Reading an antibody interface on a STAS/SEC14 domain protein

The most distinctive residue of this site is an arginine near the end of a helix, flanked by histidines and approached by both antibody chains. It belongs to a STAS/SEC14 domain-containing protein from Arenimonas, and the sequence here may be just one domain. All structures and outcomes come from computation, with nothing measured in the lab.

Target: MTWKVQYLADEDVVQVTAQGLHDRAMLRELTRDAVAAGHRHGTPRFLIDHRLTRLALGTAEIFDMPKRGEDAGFGNQLRIAILIDADGPARADFEFYAVQCGNLGIHFMRLFFDRDQAMEWLKSDRRPPG

Starting Fv: VH: EVKLEESGGGLVQPGGSMKLSCVASGFTFKNVLMNWVRQSPEKGLEWVAEILILEYDGVTYYAESVKGRFTISSDKSKRSVYLQMNNLRAEDTGIYFCSLWKKGLAYWGQGTLVTVSS VL: QAVVTQESALTTSPGETVTLTCRSSTGAITTSNSPNWVQEKPDHLFTGLIGGTSNRVPGVPARFSGSLIGDKAALTITGAQTDDEAIYFCALPLTTGVVFGGGTKLTVL

The predicted pose of the binder on its target:
């Protein structure tokens, strides 16, 4: 039991809470479970809480992960907040992933250290500021 | 405008195999969650299998009662979802429905009858 | 394993308001469970009515409404019509799959 999926109806958000060591296969399964829940509950908004996650990923794997997001069901109609521990061992890997997303024009995903800020962004107008 | 049309049901002997098809229209056939659900007099409505259809593959889920015997799959070029049923048992008898989750709402086909009997 | 329980049968009359309920063995049903309602008419014709507790499927008449009443999900038909005579199933999406109730046979006399 390395992640849990929960629908937060008041916020209209699928929350995934992850913990422990995650490799690429586990992250893909986690993402697919989240996307399936989004369909069942009718929400495009996801909070992926990785504050207790450690990553077992190589640099080449992280570099390729944004292209493989489509394989996991992520796409432009979604809004995905990834919550990470600012002092955690996975920060550099998540930041590298986010840079790669930006390089590919992927703007439906953002990193956060603060849960309240993540939730505020998820609930804001779907159009990002200019 | 969502339309789901099942086919492939019929009579089959215990231990036999059968493949059901569901042809879909009226929505974009990727990044969607589709199901097989069956109805029998003994058990009522029972979820059987689910596929999250993705760009290049799909993620599948199964009820415990069918794991190892049934396989759900899809073919995006034919806008179709399949249920391959192997090692069929009398308790697999029922009407099999294809269904779709769309924005938290469920849409249903008309069903196809599967009878497992000697 | 969750068991979803519904009334086996209810009787109403045209023009009356009737409420069907749905209970889960695993605890109270909340909006986070996203209860669904499905109608079965003769020859196994299934039509989705409600998803996400209270959201009507497009084309479903406004007399059908979904809600929570205490620990239960509820389907209310306000101003029942004779062609509302059907079997109504409650469905709860789970982490994997869906669990269905046994269905309520609604008779409209």
């Amino acid at each position: 039991m390395t992640w849990k999926v929960q629908y937060l109806a008041d916020e209209d958000v699928v929350q995934v809470t992850a913990q422990g060591l995650h490799d690429r296969a586990m992250l893909r399964e986690l993402t697919r479970d989240a996307v399936a829940a989004g369909h069942r509950h009718g929400t495009p908004r996801f909070l992926i809480d990785h504050r207790l996650t450690r990553l077992a990923l190589g640099t080449a794997e992280i570099f390729d992960m944004p292209k493989r997001g489509e394989d996991a069901g992520f796409g432009n109609q979604l809004r995905i907040a990834i919550l990470i521990d600012a002092d955690g061992p996975a920060r550099a890997d998540f930041e590298f992933y986010a840079v790669q997303c930006g390089n590919l024009g992927i703007h439906f995903m953002r990193l956060f250290f603060d849960r309240d800020q993540a939730m505020e962004w998820l609930k804001s107008d779907r159009r990002p500021p200019g | 405008e969502v339309k789901l049309e099942e086919s492939g049901g019929g009579l089959v002997q215990p231990g036999g195999s059968m493949k059901l098809s569901c042809v879909a229209s009226g929505f974009t056939f990727k990044n969607v969650l589709m199901n097989w659900v069956r109805q029998s007099p003994e058990k009522g409505l029972e979820w059987v299998a689910e596929i999250l259809i993705l760009e290049y593959d799909g993620v599948t889920y199964y009820a415990e009662s069918v794991k190892g015997r049934f396989t759900i799959s899809s073919d995006k070029s034919k806008r179709s979802v399949y249920l391959q049923m192997n090692n069929l048992r009398a308790e697999d008898t029922g009407i099999y429905f294809c269904s779709l989750w769309k924005k938290g709402l469920a849409y249903w086909g008309q069903g196809t009858l599967v009878t497992v009997s000697s | 394993q969750a068991v979803v329980t519904q009334e086996s049968a209810l009787t109403t009359s045209p023009g009356e308001t009737v409420t069907l309920t749905c209970r889960s063995s695993t605890g109270a049903i909340t909006t986070s469970n996203s209860p669904n309602w499905v109608q079965e008419k003769p020859d196994h014709l299934f039509t989705g009515l409600i998803g996400g507790t209270s959201n009507r499927v497009p084309g479903v008449p406004a007399r059908f409404s979904g809600s929570l009443i205490g620990d239960k999900a509820a389907l209310t038909i306000t101003g029942a019509q004779t062609d509302d005579e059907a079997i109504y199933f409650c469905a709860l999406p789970l982490t994997t799959g869906v669990v269905f109730g046994g269905g309520t046979k609604l008779t409209v006399l």

H: and L: mark heavy- and light-chain residues, numbered sequentially along each chain. Unprefixed residues, such as that arginine, R40, are the target's. Each mutant is made from the current lead and compared with it, beginning with the starting Fv.

1. H:G104K puts a lysine in CDR-H3, where the glycine makes a backbone-to-backbone hydrogen bond with H39. Predicted binding is greatly reduced. The mutant has no reliable docked position, so the cause is an inference: such a close backbone approach may leave no room for a side chain.

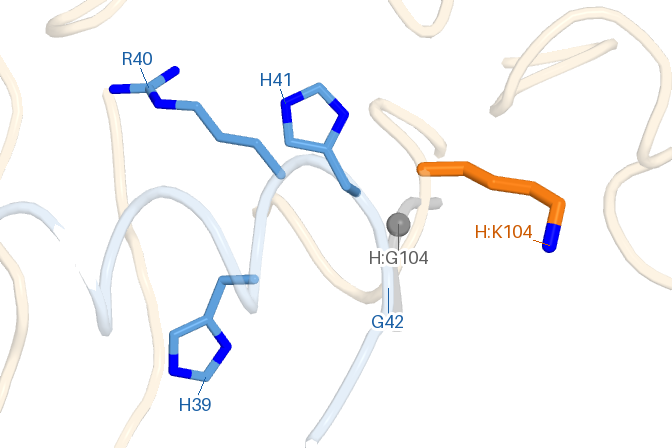
H:G104K near H39, R40, H41 and G42, with the old side chain in gray, the new one in orange and target residues in blue. Here and below, any dashes link polar atoms that lie close in one sampled model; the text goes by what most predictions agree on, which may be fewer bonds.

2. H:Y56S shrinks a CDR-H2 tyrosine that only grazes D71. This is predicted to be very harmful, and the complex becomes uncertain. So faint a contact doesn't explain the loss, though the ring might support the loop's shape.

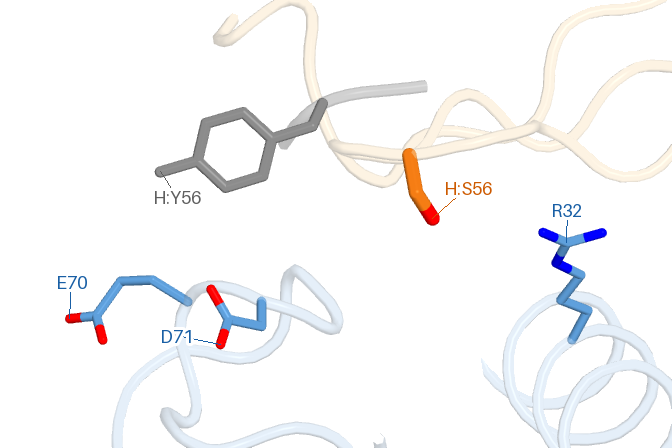
H:Y56S with R32, E70 and D71.

3. H:W101Y swaps aromatics in CDR-H3, where the tryptophan lies against H39 and R40. Predicted binding is reduced, with no dependable placement on the target. The smaller ring probably covers these residues less well than the broad indole.

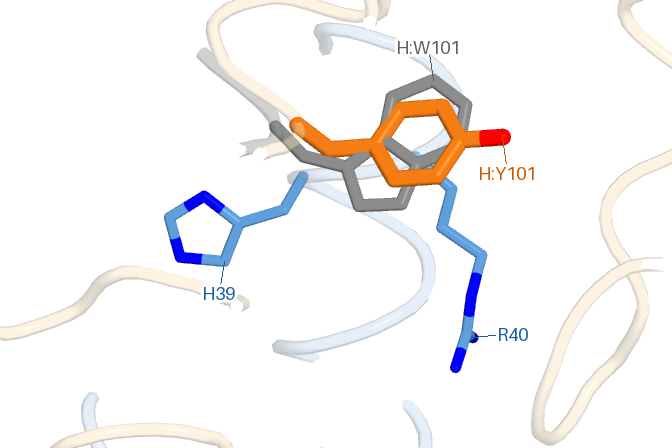
H:W101Y beside H39 and R40.

4. L:S34D adds a charge in CDR-L1, where the serine nestles against H41 and hydrogen-bonds to it. Predicted binding drops sharply and the binding mode is unresolved. A carboxylate may be too large, or too costly to strip of water, for this spot.

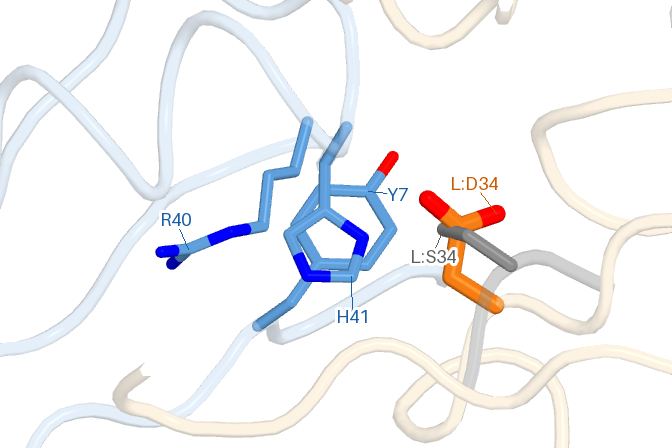
L:S34D with Y7, R40 and H41.

5. H:D57Y replaces the CDR-H2 aspartate that forms salt bridges with R28 and R32. The mutation is predicted to be severely harmful. No trustworthy arrangement emerges, plausibly because a bulky neutral ring cannot balance the arginines' charge.

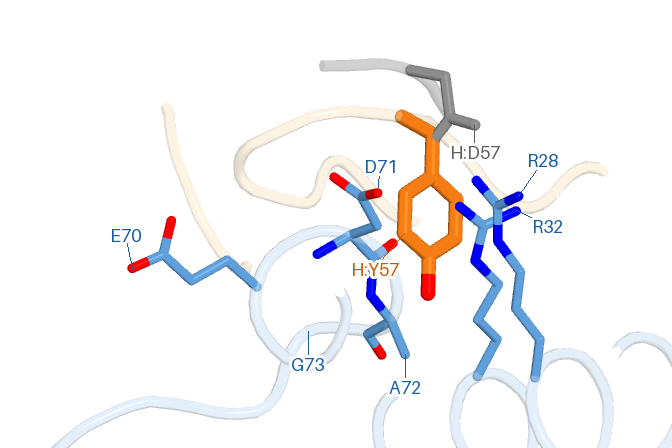
H:D57Y laid onto the earlier design's pose, with R28, R32 and E70 through G73.

6. L:L94V shortens a CDR-L3 leucine in marginal contact with R40. Predicted binding is essentially unchanged. Valine brushes R40 just as lightly, suggesting that the extra length contributes little. The starting Fv remains the current lead.

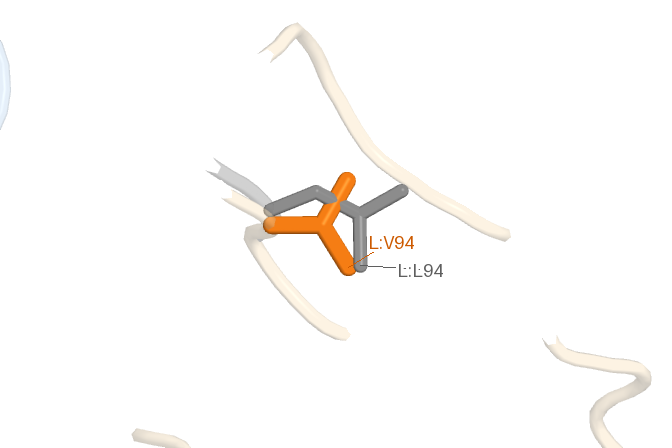
L:L94V, with no target residue near enough to draw.

7. L:T31K lengthens a CDR-L1 residue that skims Y7 and A9. Predicted binding is improved, and this mutant becomes the current lead. The lysine makes the same faint contacts, so they don't account for the gain.

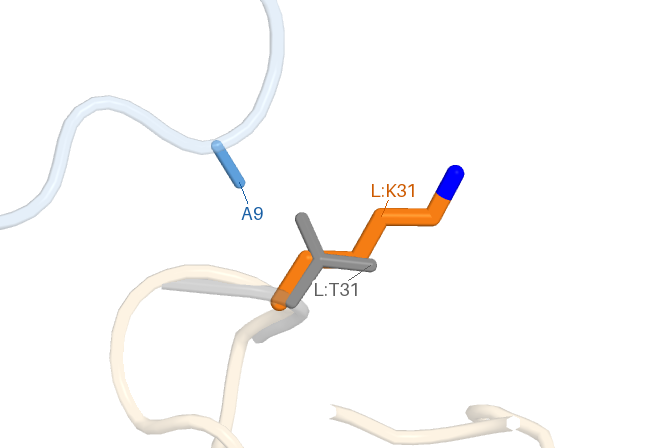
L:T31K near A9.

8. H:L54Q puts an amide in place of a CDR-H2 leucine resting on D71 and A72. It is predicted to be harmless but brings no clear gain, and is not kept. Glutamine leans on R32 and A72 and hydrogen-bonds to the A72 backbone, which perhaps just offsets the lost leucine packing.

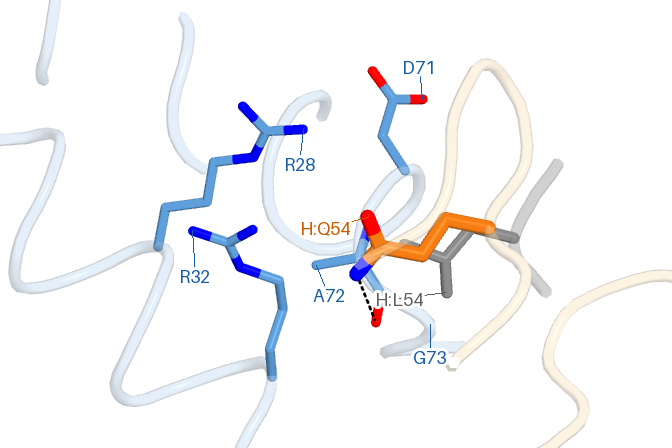
H:L54Q among R28, R32, D71, A72 and G73.

9. H:E50A removes the CDR-H2 carboxylate that pairs with R40. Predicted binding is strongly reduced. Alanine makes no lasting contact, and packing slips elsewhere: H:L33 loses A36, H:L54 loses D71 and H:W101 loses H39. In exchange, H:Y56 settles on D71 and L:T96 gains a backbone hydrogen bond to R40. The salt bridge likely both neutralizes R40 and holds the surrounding contacts in register.

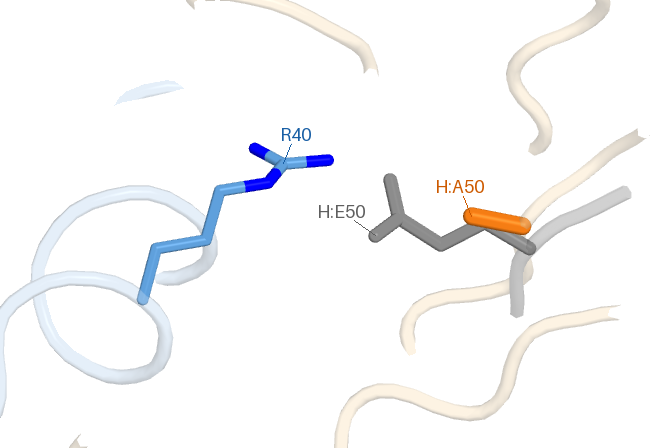
H:E50A opposite R40.

10. L:S34V tries a hydrophobic residue in place of the serine bonded to H41. The mutation is predicted to be very harmful, leaving the docking in doubt. With aspartate also faring badly, the position seems to need a small, neutral hydrogen-bonding group.

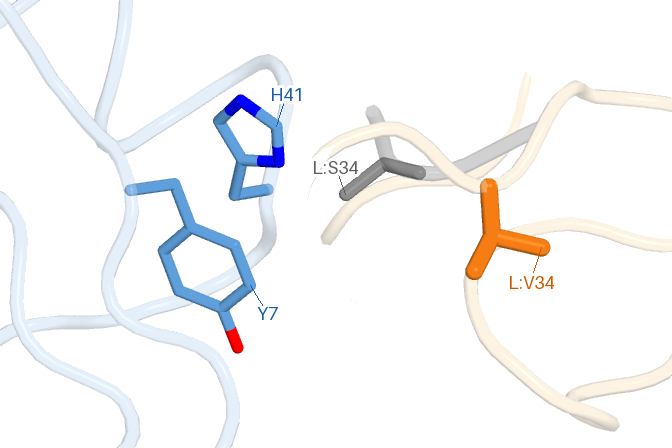
L:S34V with Y7 and H41.

11. L:S32A deletes the hydroxyl of a CDR-L1 serine that touches Y7 and hydrogen-bonds to the backbone of Y7 and A9. Predicted binding is reduced. Alanine keeps only glancing contact with Y7, A9 and H41, so the hydroxyl is probably what fastens the loop to this strand edge.

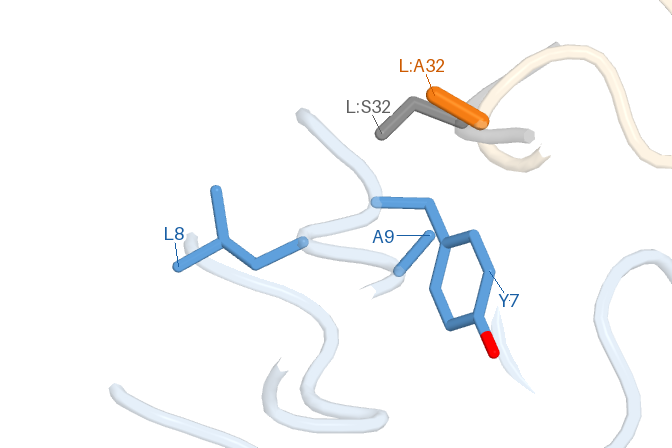
L:S32A alongside Y7, L8 and A9.

12. H:G58I adds a branched side chain in CDR-H2, where the glycine has no persistent target contact. It is predicted to be helpful and joins L:T31K in the current lead. Isoleucine also stays off the target, but H:N31 in CDR-H1 now meets A72. The effect looks indirect, perhaps a shift in how the loops sit.

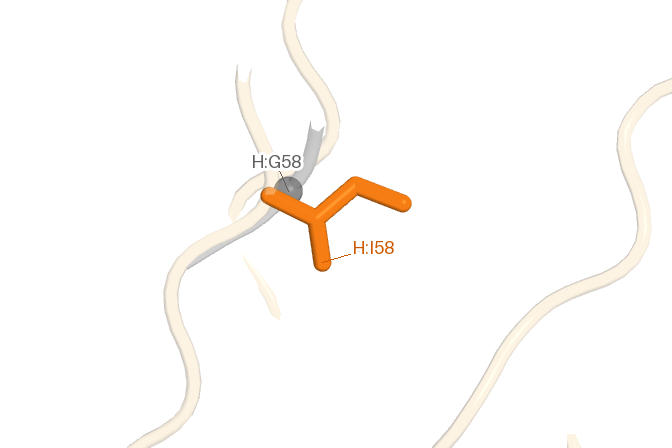
H:G58I, with no target residue within drawing range.

13. H:L33N makes a CDR-H1 position polar, where leucine presses against A36 and H39. Predicted binding is reduced. Asparagine retains only H39, while H:L52 and framework residue H:Y61 pick up A36 and L:S32 packs against Y7. These adjustments apparently cannot replace a nonpolar side chain on the helix face.

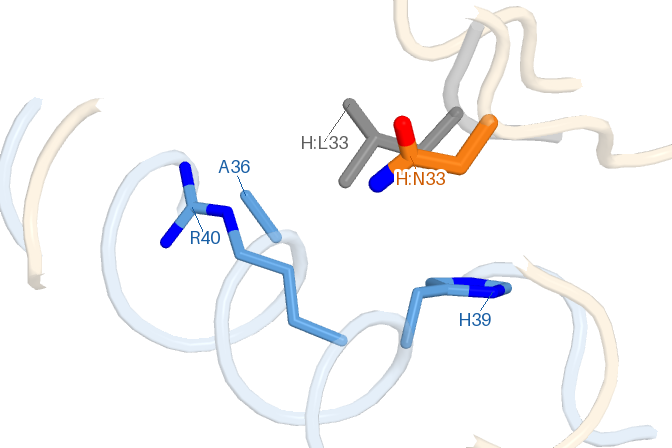
H:L33N facing A36, H39 and R40.

14. L:T96R places an arginine in CDR-L3, where the threonine scarcely reaches R40. Predicted binding is improved, and the mutation is carried into the current lead. The arginine forms salt bridges with E29 and D33, and neighboring L:T95 gains packing against V5 and D33. Its length and positive charge likely let it use an acidic patch that threonine could not.

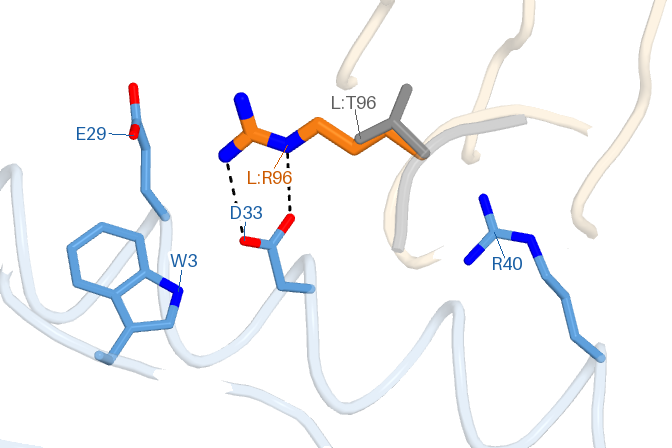
L:T96R with W3, E29, D33 and R40.

15. L:S32P puts a proline in place of the serine bonded to the Y7 and A9 backbone. Predicted binding falls steeply. Proline merely rests on A9, and H:N31 loses A72 and G73 across the interface. Like alanine, it has no hydroxyl, and its ring may also distort the loop.

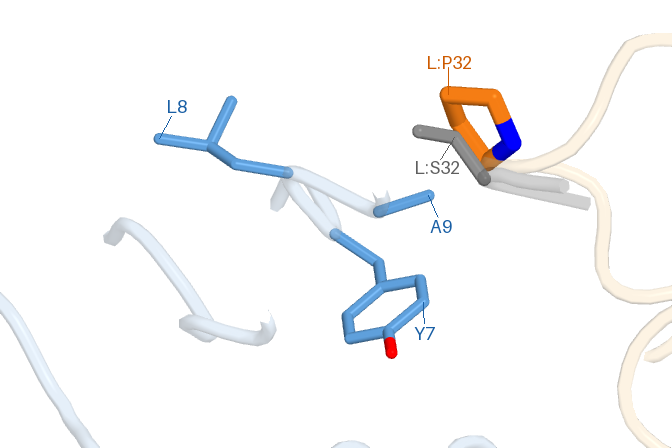
L:S32P next to Y7, L8 and A9.

16. L:P93Y enlarges the CDR-L3 proline that sits against R40. This is predicted to be highly harmful. Tyrosine keeps that contact and adds a hydrogen bond to the R40 backbone, but H:W101 loses R40, L:T95 loses V5 and H:N31 loses A72. The larger ring probably crowds the space around R40, costing more than the new bond returns.

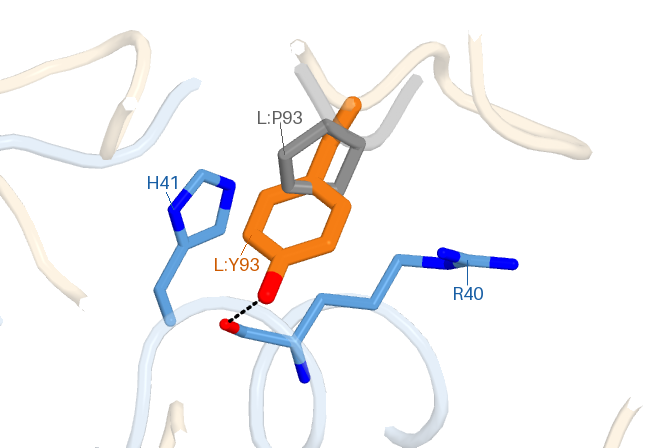
L:P93Y beside R40 and H41.

17. H:L33Q tries a longer amide at the leucine, which in the current lead contacts A36, H39 and R40. Predicted binding is greatly reduced. Glutamine holds only H39, H:L52 moves from R32 to A36 and H39, H:L54 picks up V35, and the backbone bond between H:G104 and H39 disappears. Both amides give up A36, which suggests that this spot prefers a hydrophobic partner.

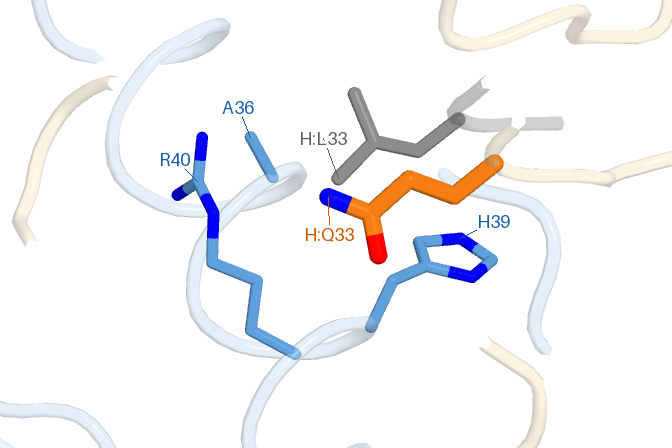
H:L33Q with A36, H39 and R40.

The best design overall is mutant 14, carrying H:G58I/L:T31K/L:T96R. Its predicted binding is much improved over the start, and its interface is modelled with confidence.

Final Fv: VH: EVKLEESGGGLVQPGGSMKLSCVASGFTFKNVLMNWVRQSPEKGLEWVAEILILEYDIVTYYAESVKGRFTISSDKSKRSVYLQMNNLRAEDTGIYFCSLWKKGLAYWGQGTLVTVSS VL: QAVVTQESALTTSPGETVTLTCRSSTGAITKSNSPNWVQEKPDHLFTGLIGGTSNRVPGVPARFSGSLIGDKAALTITGAQTDDEAIYFCALPLTRGVVFGGGTKLTVL

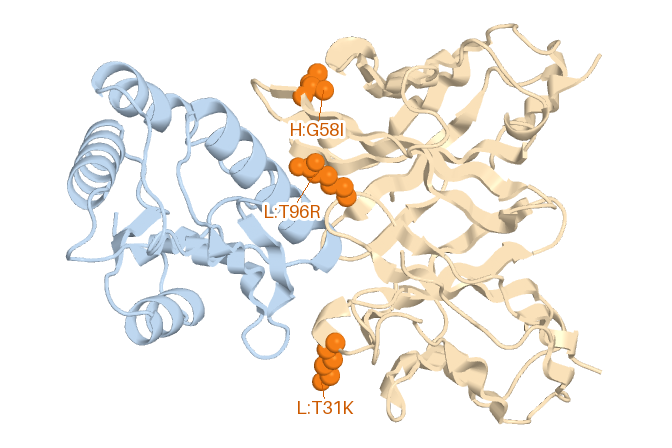
The whole final complex, with the target in pale blue, the binder in pale orange and side chains that differ from the start as orange spheres.

So what does this target want? The predictions favor matching its charges: acids at H:E50 for R40 and at H:D57 for R28 and R32, and a long basic side chain at L:R96 for E29 and D33. Around A36, H39 and R40, they favor hydrophobic H:L33, broad aromatic H:W101, compact L:P93 and glycine at H:G104. The serines L:S32 and L:S34 supply small hydroxyl groups for the strand backbone and H41.

H:Y56, H:I58 and L:K31 are also preferred, for reasons their direct contacts leave unclear, while H:L54 and L:L94 each tolerate the substitution tried. The predictions argue against removing the acids or serine hydroxyls, putting amides against A36, or adding bulk near H39 and R40, even when it brings a new hydrogen bond.